Designing a minibinder against a bacterial SCP2 domain

The target was a bacterial protein containing an SCP2 sterol-binding domain, and the binder was a 69-residue miniprotein. All structures and binding effects described here were computed estimates that only experiments could confirm.

Target sequence: MGEIRIIGELNGLGATLLPIMEQNVDNPDRMKKLRGITGSLTATEKSTGVTITIIFDKGAISLKDGPVEKPSAALWADFETVAAYSSGELNPVVGVITGRIKVRGNILKLLKMATIVRSD

Starting binder sequence: SFFYTIEEQEMLWDRLQELLDELGDEDDEDDEEDNYMDLDSEKYSKDEIRERMADFLIKKIDKLEAKLQ

Predicted complex (target, then binder):
Amino acid sequence: MGEIRIIGELNGLGATLLPIMEQNVDNPDRMKKLRGITGSLTATEKSTGVTITIIFDKGAISLKDGPVEKPSAALWADFETVAAYSSGELNPVVGVITGRIKVRGNILKLLKMATIVRSD
Amino acid sequence: SFFYTIEEQEMLWDRLQELLDELGDEDDEDDEEDNYMDLDSEKYSKDEIRERMADFLIKKIDKLEAKLQ
Repeated sequence: MGEIRIIGELNGLGATLLPIMEQNVDNPDRMKKLRGITGSLTATEKSTGVTITIIFDKGAISLKDGPVEKPSAALWADFETVAAYSSGELNPVVGVITGRIKVRGNILKLLKMATIVRSD
Repeated sequence: SFFYTIEEQEMLWDRLQELLDELGDEDDEDDEEDNYMDLDSEKYSKDEIRERMADFLIKKIDKLEAKLQ
């Protein structure tokens, strides 16, 4: 059984995503693809600047308030866009090329790590 | 060959996911630099971002398809 380790206090973006992440760590099919990953994904909500970092260490997943110095990838999106991705309504490539999601870093790792917040 | 529509990029993304599912995990670190991109809409136009994304998807698909052979 996987569980999400909370580092420090949980901000509003983290609180919104945590229940989804908890469902996913209990899903063996989802975790099969994430278990091999070592890296980190920093996500910033564009209108507020609220930032979290999700840290992956070979199946151990941590959720931290704020950024880290050298994340594997970073993304910027508003809450509506995050919700659309999570629900399966938004193709992430479409989100990036239409400007709804700004990204920097290892794009393949980003796309794999972001599945931890998929609710569909 | 250089400029793919949004629908065509969705098809490229779907193909990449199929290949990743078929070939299993490729979590090695030797792809780090090949996968790095800056897709900042304040720095690059939407056309430039679309081109960079399409180039990435095609390159990755070609690499994975070569592994199937």

The site on the target combined a greasy helical patch (V93, V94, V96, I97), an exposed strand and loop (K102 to N106), and further helical surface (I107, L108, L111, K112), with K33 nearby. The starting binder laid two helices against it and paired a short strand with the target's backbone. Each mutant was built on, and compared with, the best design so far, called the baseline.

1. With E26Y/F56A in place, the binder was predicted to underperform the baseline. F56, in the binder's second helix, had rested on target I107 and L108, whereas alanine only grazed L108. The new loop tyrosine merely brushed target K112, and binder D38 lost its salt bridge to target R104. Removing a large ring from a hydrophobic surface was a likely cost, though the swaps were not tested separately.

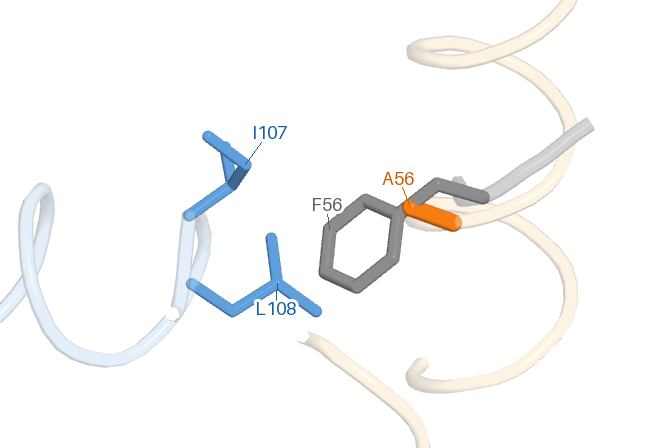
Binder F56A beside target I107 and L108, with the old side chain in gray, the new one in orange and target residues in blue. Dashes in these pictures mark polar contacts in a single prediction; the text follows the consensus of the predictions, so the two can differ.

2. E10Q/F56M was worth a look because it sharply impaired predicted binding. Glutamine in the first helix still touched target V94, and methionine still reached target I107 and L108. The losses lay elsewhere: binder W13, L20 and M53 came away from target P92, K112 and V93, respectively. A flexible methionine may have braced the interface less well than a rigid ring.

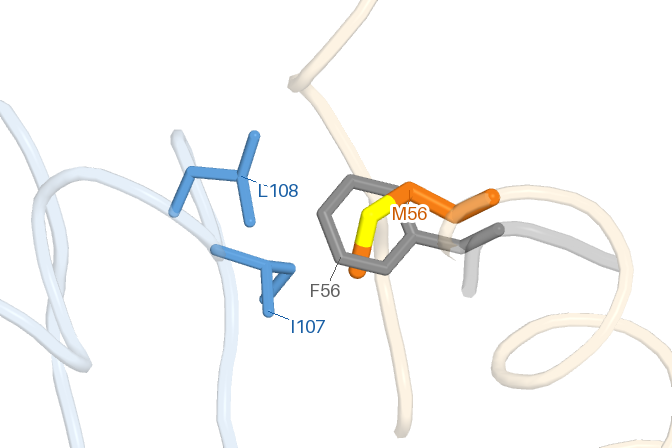
Binder F56M with target I107 and L108.

3. With I6L/Y36G, the binder appeared in the model to bind less tightly. Leucine in the first helix kept target I97 but lost V94. In the binder's strand, glycine barely reached target G105, where tyrosine had packed, and neighbouring N35 lost its backbone hydrogen bond to target I107. Glycine allows a backbone unusual freedom, so it may have loosened the strand pairing.

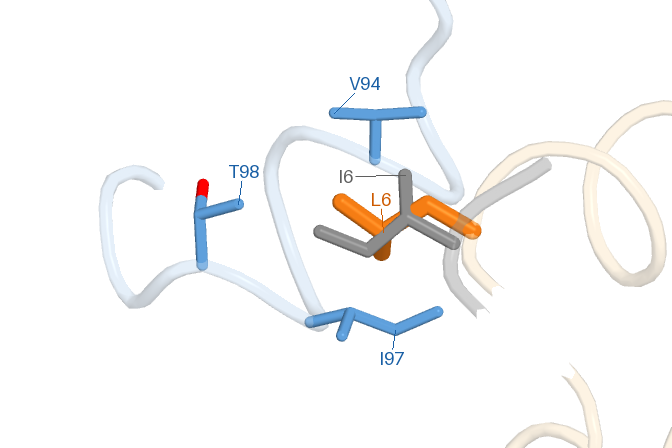
Binder I6L with target V94, I97 and T98.

4. With N35Y/L39F in place, the binder was predicted to outperform the baseline. Phenylalanine kept the strand's backbone bond to target V103 and its packing on V96 and V103, while extending to I107. Tyrosine in the preceding loop kept its hold on target I107 and L108 but gave up N106. Binder F56 also gained target L111. Fuller hydrophobic packing was a plausible explanation, and both swaps entered the baseline.

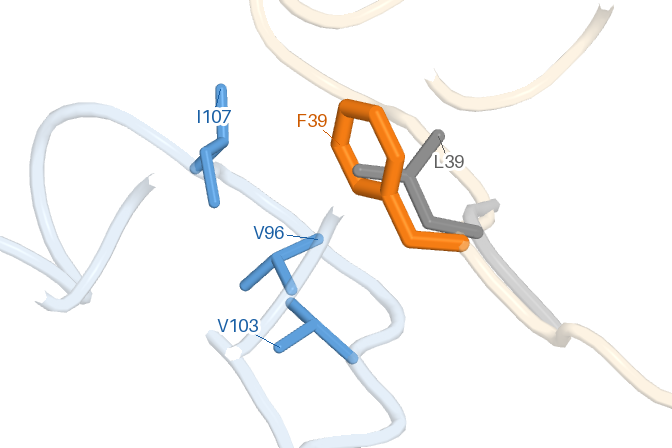
Binder L39F with target V96, V103 and I107.

5. E32L/M37Q/D38L was of interest because it weakened predicted binding. Binder M37 had hydrogen-bonded to the backbone of target G105 and lain against I107, while D38 had rested on target R104. None of the new residues held a steady contact, and the backbone bonds from binder Y35 and F39 vanished too. Putting a polar group on the strand's greasy face, and leucine beside an arginine, may have unzipped it.

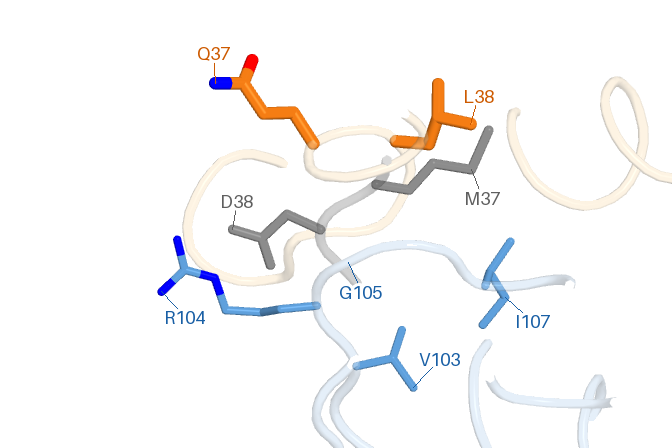
Binder M37Q and D38L with target V103, R104, G105 and I107.

6. With E10L/F39I, the modelled binder held the target less tightly. Leucine added target N91 to the existing V94 contact. Isoleucine kept target V96 and V103 but fell short of I107, and binder F56 slipped off target L108 and L111. Like the original leucine at position 39, isoleucine seemed too small to span this surface.

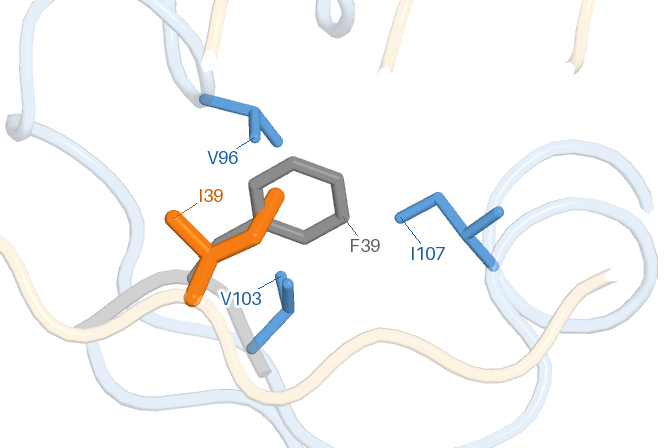
Binder F39I with target V96, V103 and I107.

7. With Q17E/D28E in place, the binder roughly matched the baseline in the prediction. Position 17, in the first helix, went from no steady contact to grazing target K33 and R118. Loop position 28 only skimmed target G36 and I37 with either acid. Such glancing contacts probably contributed little, and the baseline stayed unchanged.

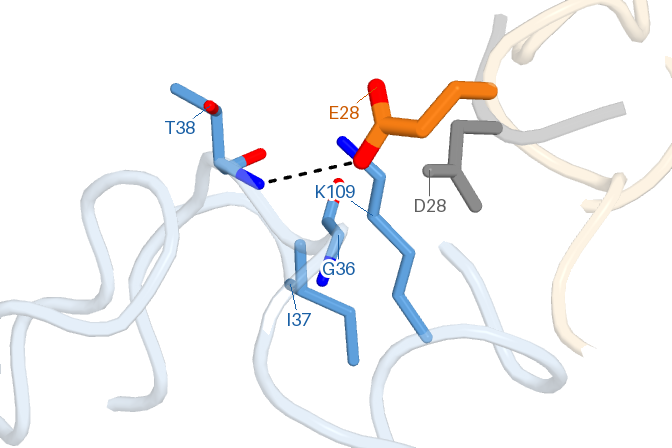
Binder D28E with target G36, I37, T38 and K109.

8. E32K/F56Y merited a look because it greatly impaired predicted binding. Lysine lost the faint contacts that glutamate had made with target N106 and K109, perhaps through repulsion from the latter. Tyrosine kept target I107 and L108 but lost L111, and binder Y35 lost its backbone bond to target I107. A hydroxyl is costly to bury without a partner, which may have made tyrosine a poor fit.

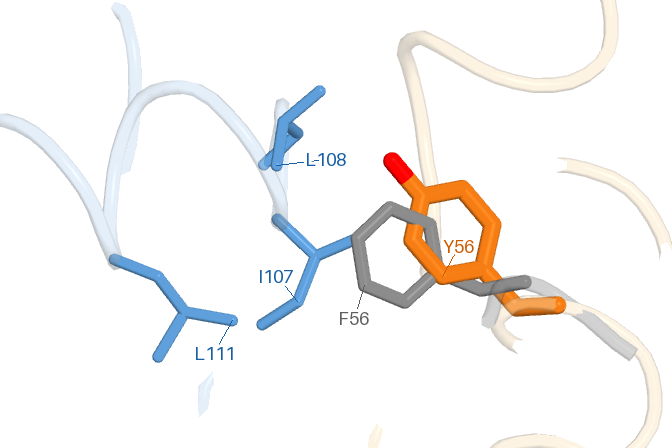
Binder F56Y with target I107, L108 and L111.

9. With I6G/E32Q, the binder was expected to bind less tightly. Glycine lost the packing on target V94 and barely met I97. Glutamine did gain contacts, bonding through its backbone to target N106 and resting on K109. These apparently could not offset the missing hydrophobic side chain, and glycine may also have destabilized the first helix.

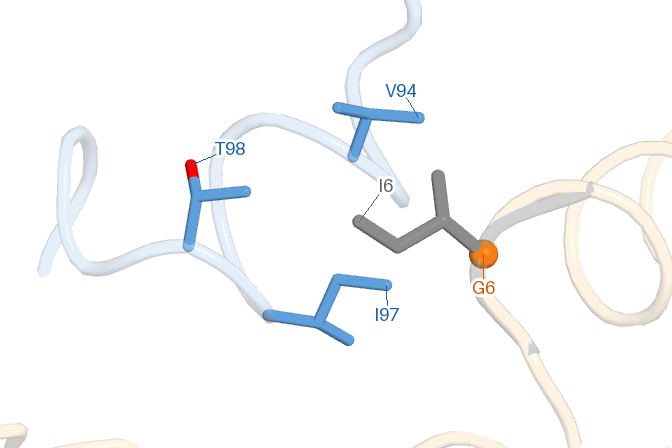
Binder I6G with target V94, I97 and T98.

10. With D21Y/M53D in place, the binder fell far below the baseline in the prediction. Binder D21 had formed a salt bridge with target K33, and M53 in the second helix had covered target V93, V96, I97 and I107. The mutant could not be placed reliably, so its contacts were unknown. Forcing a charge into that greasy centre was the likelier problem, although the salt bridge was removed as well.

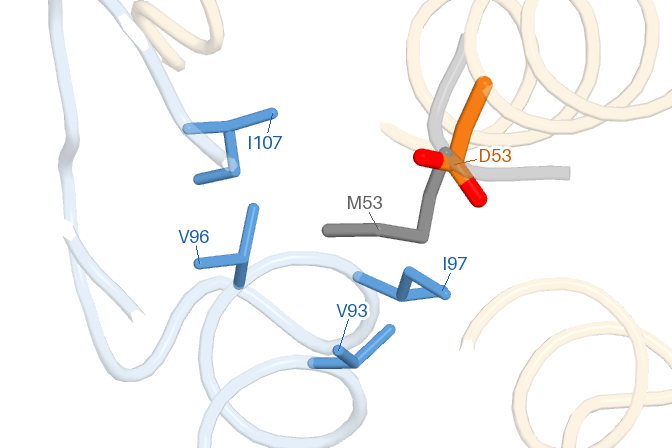
Binder M53D with target V93, V96, I97 and I107.

11. D40S/K60E deserved attention because it reduced predicted binding. Serine, just past the binder's strand, still touched target K102 but could not form aspartate's salt bridge. In the second helix, glutamate barely reached target L108, on which lysine had lain. Losing either the charge pair or that packing could have explained the decline.

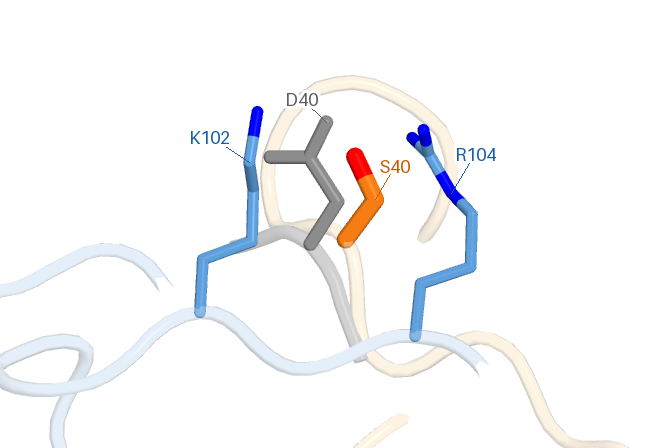
Binder D40S with target K102 and R104.

12. With E10T/M37L, the binder appeared in the model to bind far less tightly. Threonine only brushed target N91 and V94, while binder Q9 and W13 lost target I97 and N91, respectively. Leucine preserved methionine's backbone bond to target G105 and its packing on I107. These modest changes did not explain so large a drop.

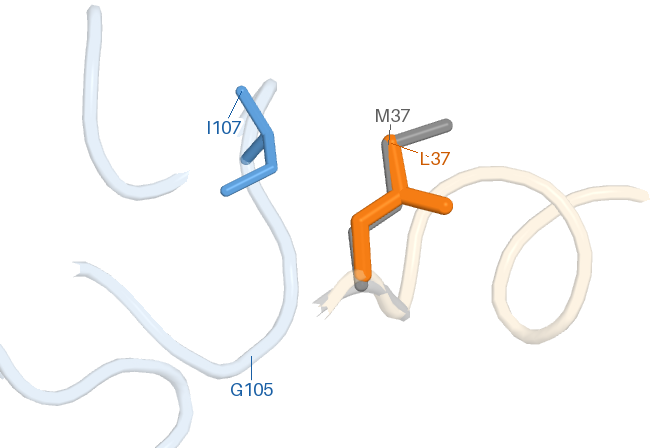
Binder M37L with target G105 and I107.

13. With Y35N/D38E/K60T in place, the binder was predicted to perform about as well as the baseline. Asparagine kept the backbone bond to target I107 but left L108. Glutamate still lay against target R104, and threonine against L108. The tyrosine at position 35 thus seemed dispensable, hinting that F39 had driven the gain in mutant 4. The swaps were not kept.

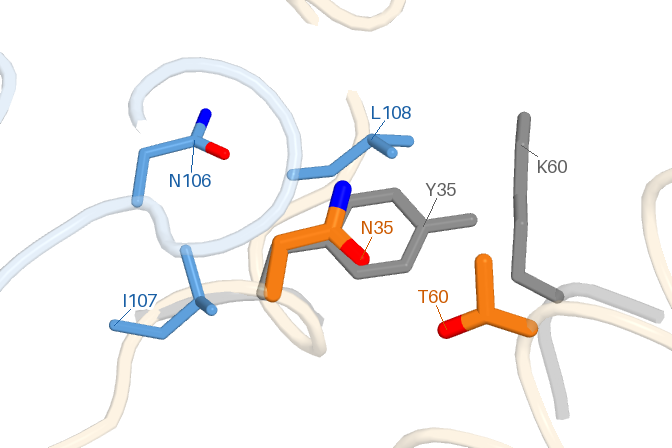
Binder Y35N and K60T with target N106, I107 and L108.

14. E10H/F39W was worth examining because it severely weakened predicted binding. Histidine traded target V94 for a hydrogen bond to N91. Tryptophan kept target V96 and V103, but reached toward G99 and K102 and lost I107. The bigger ring may not have fitted where phenylalanine sat, so extra contacts did not necessarily mean a better fit. Histidine could have shared the blame.

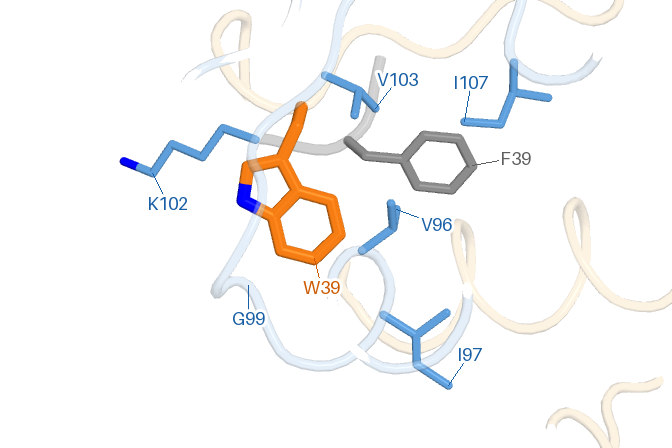
Binder F39W with target V96, I97, G99, K102, V103 and I107.

15. With W13Y/L20F/D38E, the binder appeared in the model to bind more tightly. In the first helix, tyrosine kept tryptophan's contacts with target N91, P92, V93 and L111, and glutamate in the strand stayed on target R104. Binder L20 had lacked a steady partner, but phenylalanine reached target K33, L108 and K112. Binder Q17 also gained hydrogen bonds to target K33 and the backbone of L111. F20 looked the likeliest contributor, though it was never isolated, and all three swaps joined the baseline.

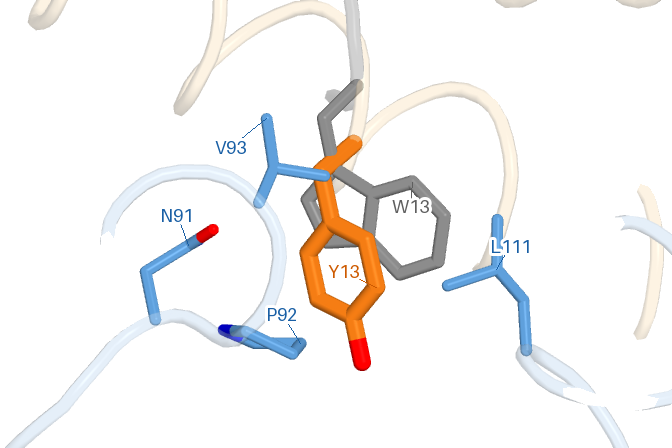
Binder W13Y with target N91, P92, V93 and L111.

16. With Y35N/I49R in place, the binder was predicted to surpass the baseline. Asparagine hydrogen-bonded to target N106 while keeping I107 and L108. In the second helix, isoleucine had simply packed on target V96 and I97, whereas arginine hydrogen-bonded to their backbone and still lay on I97. Carbonyls near the end of a helix often welcome such a positive donor. Binder K46 let go of target T98, but L16 and E29 gained L108. Both swaps were carried forward.

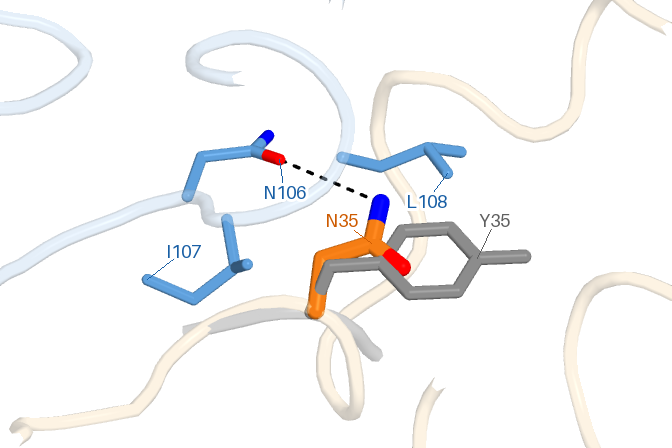
Binder Y35N with target N106, I107 and L108.

17. Q17G/S41G/R49A was instructive because it impaired predicted binding. Glycine at position 17 lost the hydrogen bonds to target K33 and L111, and nearby binder F20 came off both residues. Alanine still touched target I97 but lacked arginine's hydrogen bonds, while loop position 41 remained marginal. The combined loss of polar links and helix rigidity was a plausible cause.

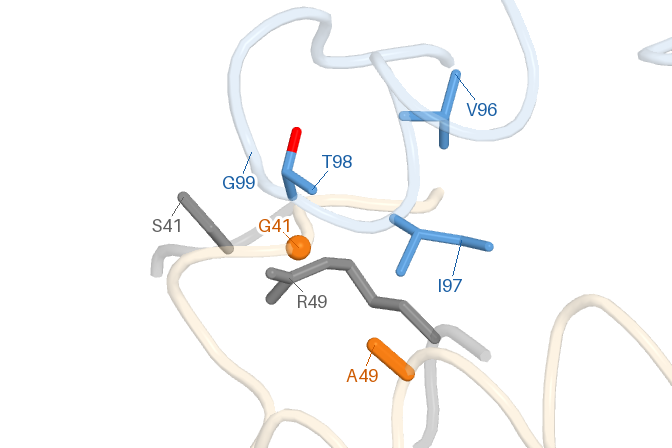
Binder R49A and S41G with target V96, I97, T98 and G99.

18. With D25A/R49I, the binder was expected to bind about as tightly as the baseline. Alanine drew the loop closer, making a backbone bond to target K32 and packing on R35 and G36. Isoleucine exchanged arginine's hydrogen bonds for packing on target V96 and I97. Either the loop gain offset a loss at position 49, or arginine had offered little advantage. Neither swap was kept.

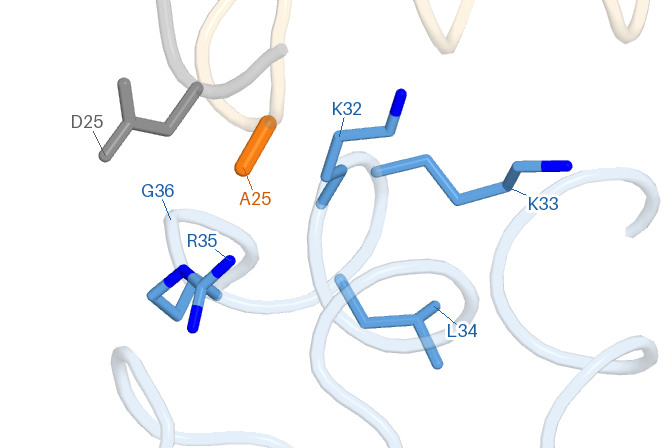
Binder D25A with target K32, K33, L34, R35 and G36.

19. With D27E/R50S in place, the binder roughly equalled the baseline in the prediction. Loop position 27 went from grazing target K112 to grazing K58. Serine in the second helix still touched target I97, suggesting that arginine's length and charge were not needed there. The baseline was retained.

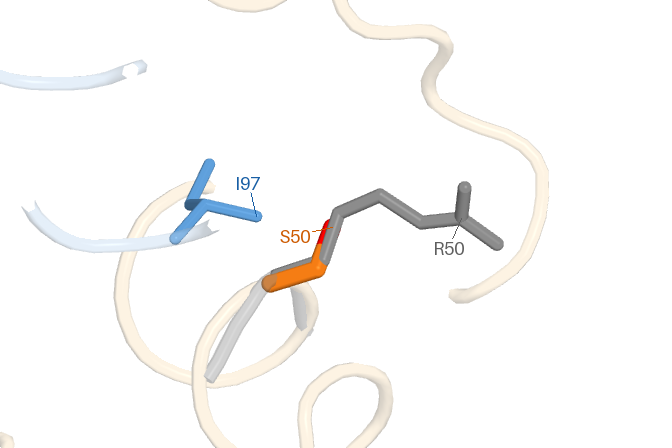
Binder R50S with target I97.

The best design was mutant 16, which carried W13Y/L20F/D38E/L39F/I49R relative to the start, with position 35 back to asparagine. It was predicted to bind far better than the starting binder, and its interface was modelled with confidence.

Final binder sequence: SFFYTIEEQEMLYDRLQELFDELGDEDDEDDEEDNYMEFDSEKYSKDERRERMADFLIKKIDKLEAKLQ

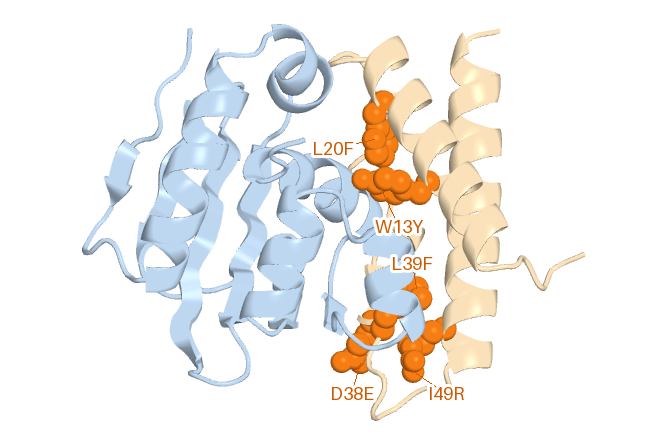
The final complex, with the target in pale blue, the binder in pale orange and side chains that differ from the start as orange spheres.

The predictions favored a hydrophobic core of closely fitted side chains. On the binder, that meant F39 across target V96, V103 and I107, M53 on target V93, V96 and I97, and F56 on target I107 and L108. The first helix added I6 on target V94 and I97, an aromatic at position 13 against target P92, V93 and L111, and F20 near target L108 and K112. Beside this core, the favored designs paired the backbone of binder positions 35, 37 and 39 with target I107, G105 and V103, with M37 also packing on I107.

At the rim, the predictions favored binder acids at positions 21, 38 and 40, facing target K33, R104 and K102, and hydrogen bonds from binder Q17 and N35. Binder position 49 accepted arginine or isoleucine, and positions 27, 28 and 50 tolerated the swaps tried. The changes to avoid were a charge at position 53, smaller, larger or more polar replacements for the rings at 39 and 56, and glycine at contact positions in the helices or strand. Every mutant that altered binder E10 or E32 also fared worse, but since swaps always came in combination, each single-position preference remained an inference.